Engineer: A methionine ringed by lysines marks this site on tRNA(adenine(34)) deaminase. The target sequence is: MDKFMKMAINEAKKGIELGHGGPFGSVIVKEGKVVSKGHNHVVVNHDPTHHGEIDAIRKAGKKLKTFDLSGCTLYTTAEPCPMCLGAILWANIDKVYYGCNINDTELIGFRDKRFYEDDWKKYTKLTEVDREACLALFNDYLNQETKTNY

The starting design, a 93-residue minibinder, is: MKGLSKLEQLYWLKDAFVDDVEDTVMEEFDEEAQMMAVNTHDVVSEIAKDPNKYDEVIEKLEEYKDLVEEKLGNEELIEKFEEFMEKLKELYQ

The predicted pose of the binder on its target:
């Protein structure tokens, strides 16, 4: 067993034993060194976004004092859902190793597979409103002398 | 620690002491020592699942402490480990 995957499993065990959330743990590594460890806190924190990957990514950003996690590898106990995959992409994480796949996660009662379905519009609705006002805000940003894009 | 369940106190003790030692081992030691460190989480968790394993768990923790002392030579980390073991005895004896 990979040592970093074992650490991710240890985080997941802590989470389920303490009632924090589902069996989801993550570890972020850079240059062979552990940067952060995280686990699901959805239940304990009443936060539908507080997945193990999100927990680890936020902690890694704080420790490294950057939003750019290039050069990092993520070890996680389960295949990331679309939200966590999006977070991984925003962070520029180079590699992800996951244990259980999306079907294994479905079998224990979690909805990750559903969110990969093409027909997301049956669950929520996106409507464009007030585009001109919001575009004016974007033009104000574009005209700033100092910008940090990510 | 007032108001915490026994399991919460166990994880609080682990976080405060063992994680500092484990993090150093993961950065500075070889693969064998690293695997021993990460497997210590299961060892400590066994007490929470079965308090009758207390003596077995203490024996395994002494083996890990001896490894850390041998390889690290860091008295401050060893003192943290010994303090952890003493508080673990208080919690489960």

Analyst: Every structure and binding outcome here is computed, not measured. Each round edits the template, meaning the best design so far.

Engineer: Take Y11->K/M35->D. Binder Y11 lies against target K14 and L18 and hydrogen-bonds to E17, while binder M35 rests on target K3. Is the variant predicted to strengthen or weaken binding?

Analyst: Neither; predicted binding stays about the same, so the template stands. Binder D35 forms a salt bridge with target K3, but binder K11 only grazes target E17. New charge pairing may offset lost packing.

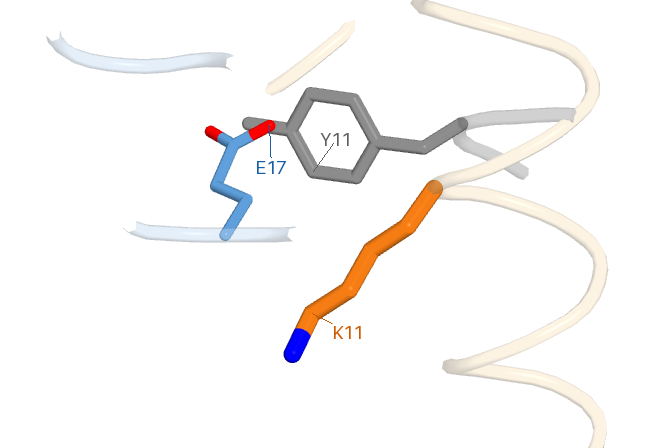
Y11->K beside target E17, with the old side chain gray, the new one orange and the target's residues blue. In every panel, a dashed line is a polar contact in that particular model; the text goes by what most predictions agree on, which may be fewer bonds.

Engineer: Binder E31 forms a salt bridge with target K3, and binder Q34 hydrogen-bonds to it. Does E31->R/Q34->V favour binding or disfavour it?

Analyst: It strongly disfavours predicted binding, leaving no reliable pose. Arginine probably repels the lysine, and valine's side chain cannot hydrogen-bond.

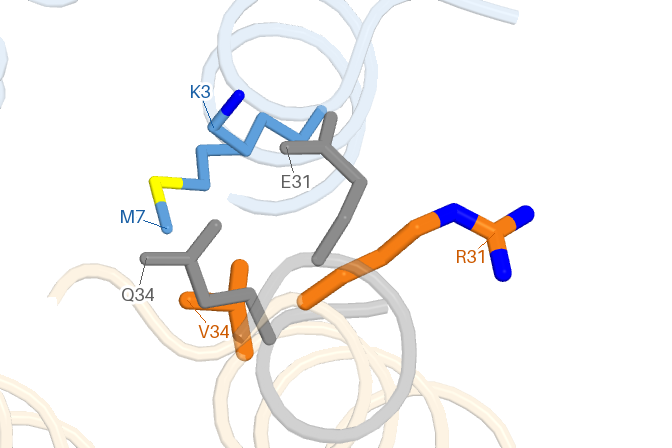
E31->R/Q34->V near target K3 and M7.

Engineer: Binder E8 brushes target L18, and binder E22 pairs with target K37. Does E8->Y/E22->Y bring stronger binding than the template's?

Analyst: No, predicted binding weakens sharply. The new contacts are uncertain, but losing the salt bridge is a plausible cause.

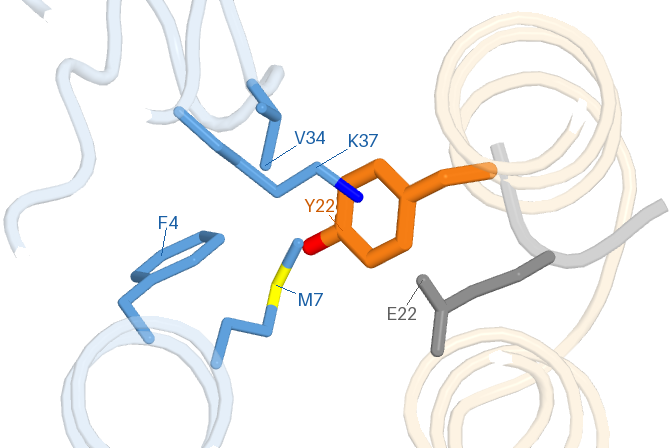
E22->Y with target F4, M7, V34 and K37.

Engineer: Y11->L/S45->H replaces that hydrogen-bonding tyrosine and a serine just reaching target E17. Is it likely to gain or lose affinity?

Analyst: Likely to lose it. No dependable structure explains why, and since an earlier variant tolerates losing the tyrosine, that loss alone may not be responsible.

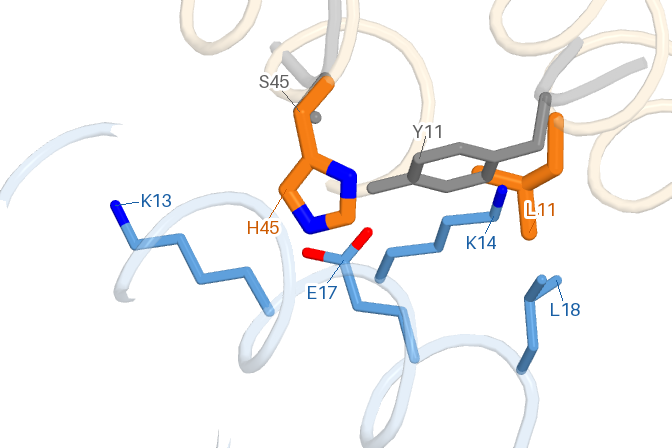
Y11->L/S45->H overlaid on the template's pose, near target K13, K14, E17 and L18.

Engineer: Binder M35 rests on target K3, and binder N39 skims target K6. Is M35->D/N39->E predicted to strengthen or weaken binding?

Analyst: Predicted to weaken it, with the pose unresolved. The earlier tolerance of D35 casts suspicion on binder E39, though the contacts offer no explanation.

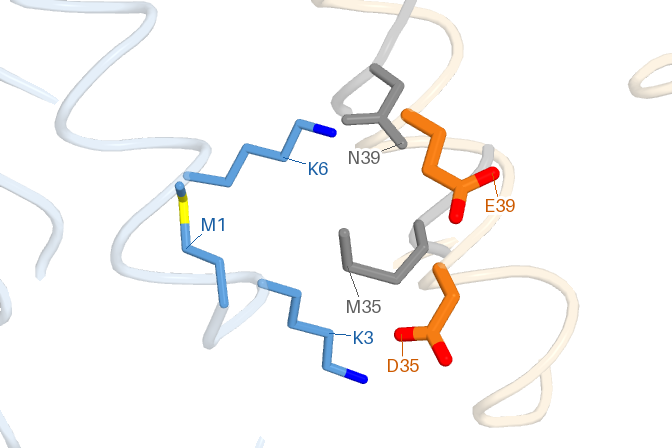
M35->D/N39->E beside target M1, K3 and K6.

Engineer: D15->V/N39->P changes that same asparagine and an aspartate paired with target K14. Does it favour binding?

Analyst: It heavily disfavours binding in the prediction, and no clear complex emerges. Proline may disrupt the binder's second helix, while valine removes a charge pair.

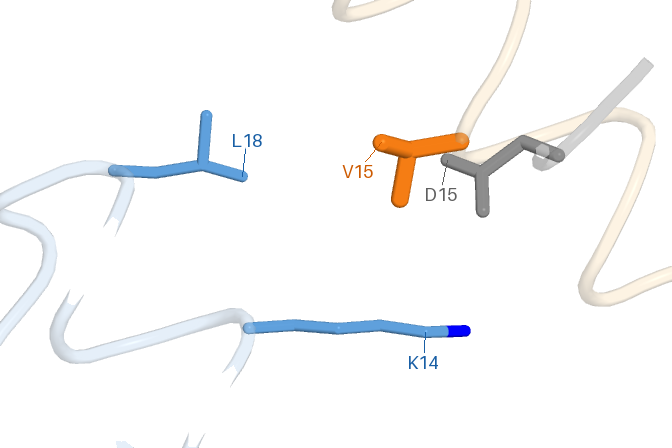
D15->V near target K14 and L18.

Engineer: Binder L7 and Y11 both lean on the target patch around E17 and L18. Does L7->H/Y11->W bring stronger binding?

Analyst: No, modelled binding weakens. The new rings may fit that patch poorly, but there is no trustworthy pose to check.

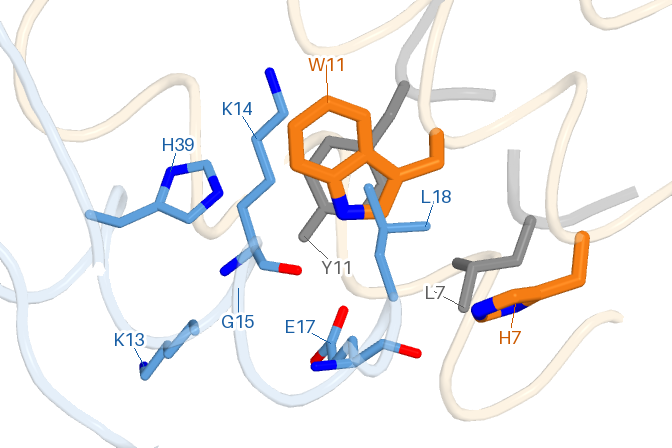
L7->H/Y11->W overlaid on the template's pose, near target K14, E17 and L18.

Engineer: Binder E22 and D23 both form salt bridges with target K37. Is E22->K/D23->S likely to gain or lose affinity?

Analyst: Likely to lose a great deal. The placement is uncertain, but removing both acids and adding a lysine probably turns attraction into repulsion.

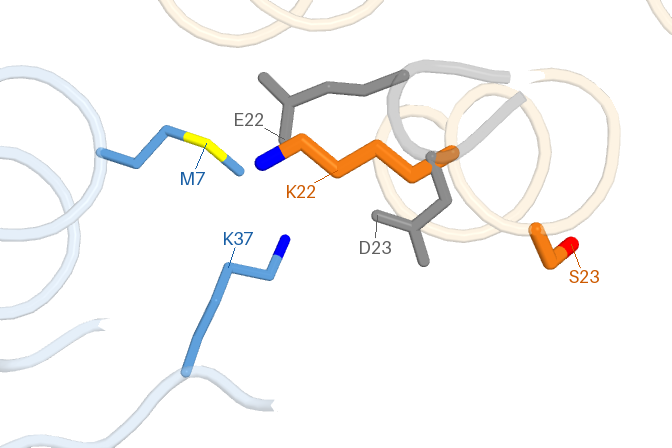
E22->K/D23->S overlaid on the template's pose, beside target M7 and K37.

Engineer: Y11->D/V38->D changes the tyrosine again, plus a valine that nestles against target K6 and M7 and has a backbone hydrogen bond with target N10. Stronger or weaker?

Analyst: Predicted to be much weaker, with no settled pose. Burying a charge against methionine is probably costly, though either edit could contribute.

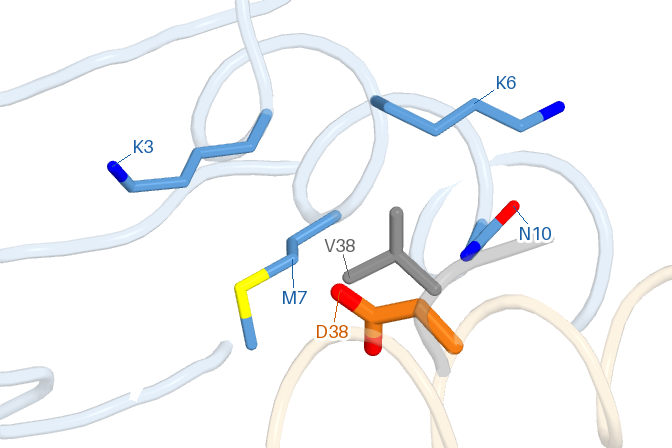
V38->D overlaid on the template's pose, among target K3, K6, M7 and N10.

Engineer: Does Q34->Y/V38->Y, replacing that valine and the glutamine bonded to target K3, favour binding?

Analyst: It greatly disfavours computed binding. No reliable contacts emerge; the rings may be too large to fit against the target helix.

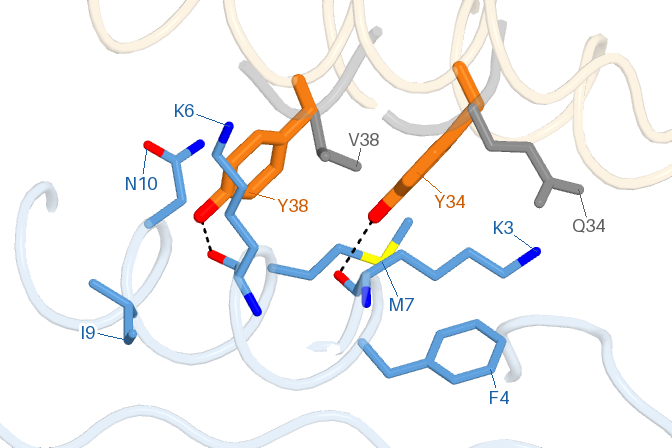
Q34->Y/V38->Y against target K3, K6, M7 and N10.

Engineer: Binder F29, in the loop, has no lasting target contact, while binder D42 bridges target K6 and K13. Does F29->D/D42->A bring stronger binding?

Analyst: Yes, much stronger binding is predicted, and this becomes the template. Binder D29 pairs with target K33, which also gains a backbone hydrogen bond with binder E27. The alanine hardly reaches the target, so the loop contacts plausibly outweigh the lost bridges.

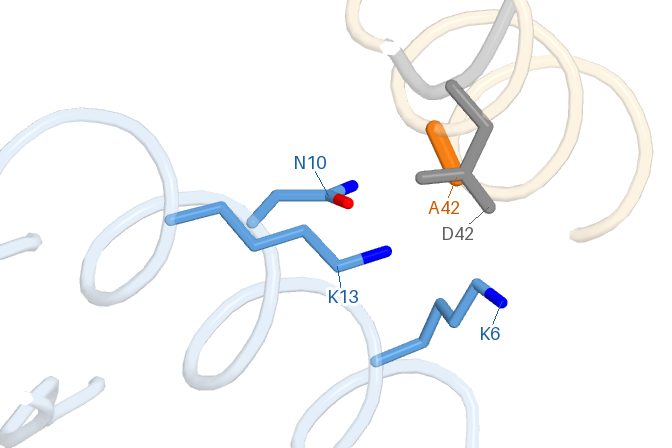
D42->A near target K6, N10 and K13.

Engineer: Binder M26 sits against target M7, and binder D29 now holds target K33. Is M26->K/D29->E likely to gain or lose affinity?

Analyst: Likely to lose substantially, with no credible pose. Lysine would put charge into a nonpolar contact, and the longer acid may misalign the loop's bridge.

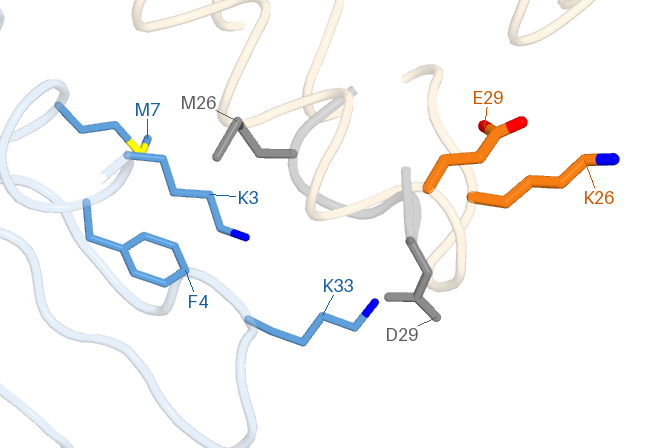
M26->K/D29->E overlaid on the template's pose, near target K3, F4, M7 and K33.

Engineer: Binder W12 makes no consistent target contact, and binder D15 pairs with target K14. Is W12->Y/D15->A predicted to strengthen or weaken binding?

Analyst: Predicted to strengthen it, and both edits carry forward. The tyrosine meets target L18, and the alanine tucks against target K14, which now pairs with binder D19. These gains may outweigh binder Y11 losing its hydrogen bond and D19 nearing the like-charged target E11.

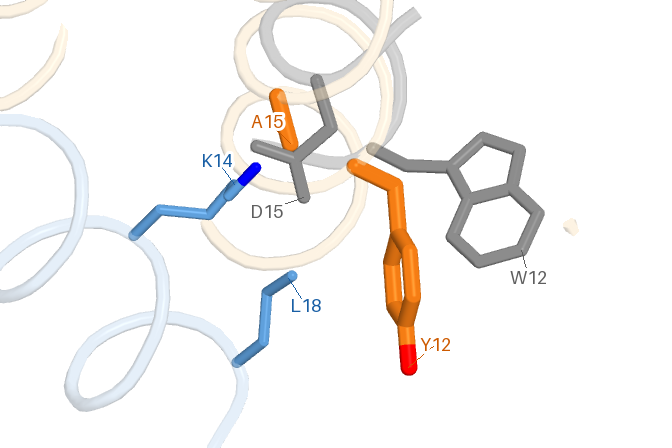
W12->Y/D15->A beside target K14 and L18, with the old binder overlaid on the new pose.

Engineer: Binder E31 now lacks a steady partner, while binder Q34 still hydrogen-bonds to target K3. Does E31->G/Q34->V favour binding?

Analyst: It strongly disfavours predicted binding, and the pose is unclear. Every variant replacing Q34 fares badly, suggesting its bond matters, although glycine could also loosen the helix.

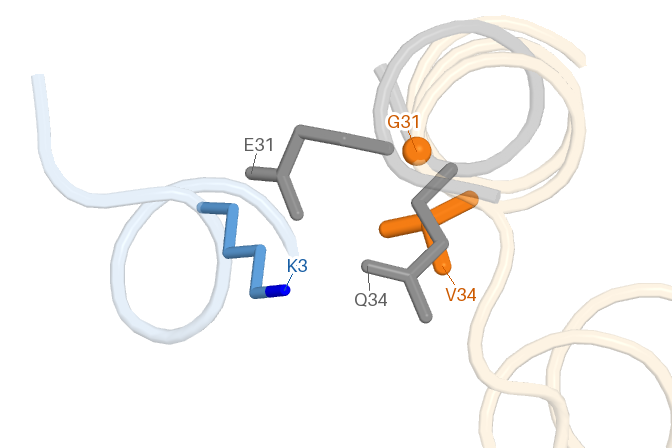
E31->G/Q34->V beside target K3.

Engineer: Binder Y12 touches target L18, and binder M26 lies among target K3, F4, M7 and V34. Does Y12->F/M26->D bring stronger binding?

Analyst: No, expected binding falls steeply. Without a firm structure, the likelier cause is an acid in that largely nonpolar patch, since phenylalanine removes only a hydroxyl.

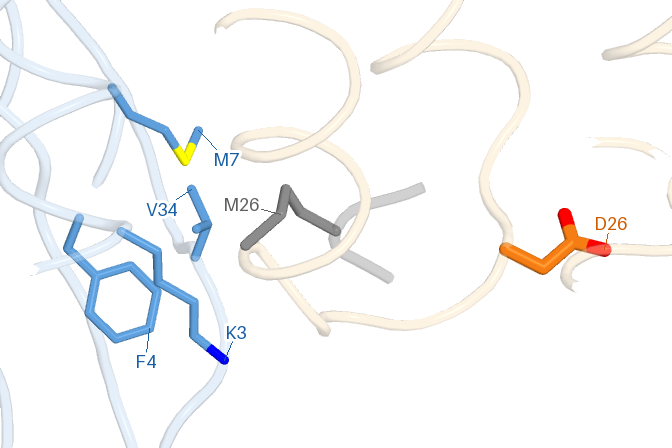
M26->D overlaid on the template's pose, among target K3, F4, M7 and V34.

Engineer: Binder E28 grazes target K33, and binder A42 has no stable contact. Is E28->Y/A42->D likely to gain or lose affinity?

Analyst: Likely to gain, and both edits join the template. The aspartate restores salt bridges with target K6 and K13. That probably explains the gain, as the tyrosine only brushes target K33, though neither edit is tested alone.

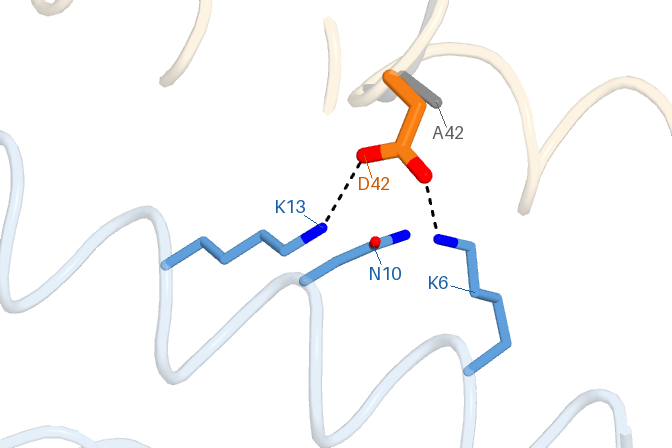
A42->D near target K6, N10 and K13.

Engineer: H41->K/D42->Y replaces that bridging aspartate and a histidine resting on target N10 and K13. Is it predicted to strengthen or weaken binding?

Analyst: Predicted to weaken it greatly. The lysine keeps the histidine's contacts and pairs with target E17, while the tyrosine leans on target K6. These contacts apparently cannot replace the aspartate's bridges.

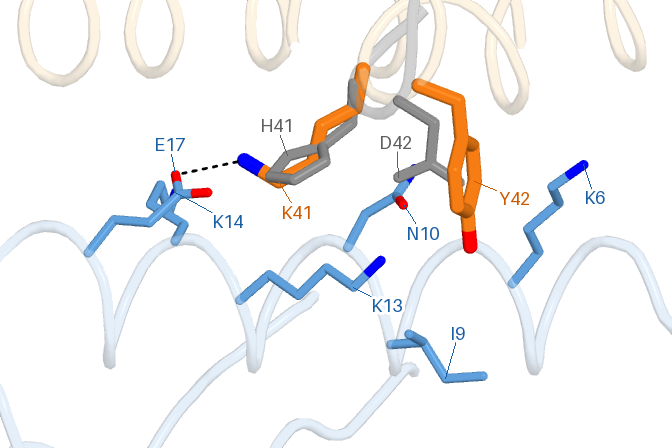
H41->K/D42->Y with target K6, N10, K13 and E17.

Engineer: Which design ranks best overall?

Analyst: The one carrying W12->Y/D15->A/E28->Y/F29->D, with a confidently modelled interface and far better predicted binding than the start. Its sequence is: MKGLSKLEQLYYLKAAFVDDVEDTVMEYDDEEAQMMAVNTHDVVSEIAKDPNKYDEVIEKLEEYKDLVEEKLGNEELIEKFEEFMEKLKELYQ

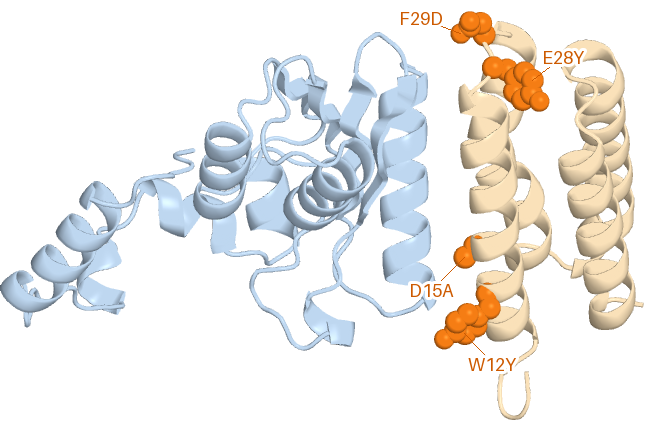
The final complex, with the target pale blue, the binder pale orange and side chains that differ from the start as orange spheres.

Engineer: What does this target want from a binder?

Analyst: The predictions favour well-placed acids around a nonpolar centre. Binder M26 and V38 cover target M7. Around them, binder E22 and D23 pair with target K37, binder D29 with target K33, binder D19 with target K14, and binder D42 with target K6 and K13. They also favour a hydrogen-bonding glutamine at binder position 34, and tyrosine at 12 together with a small alanine at 15.

Because the edits come in pairs, individual roles remain inferences. Still, the predictions argue against charge at binder positions 26 and 38, bulky rings at 34 and 38, proline or glycine in the second helix, and positive residues facing the target's lysines.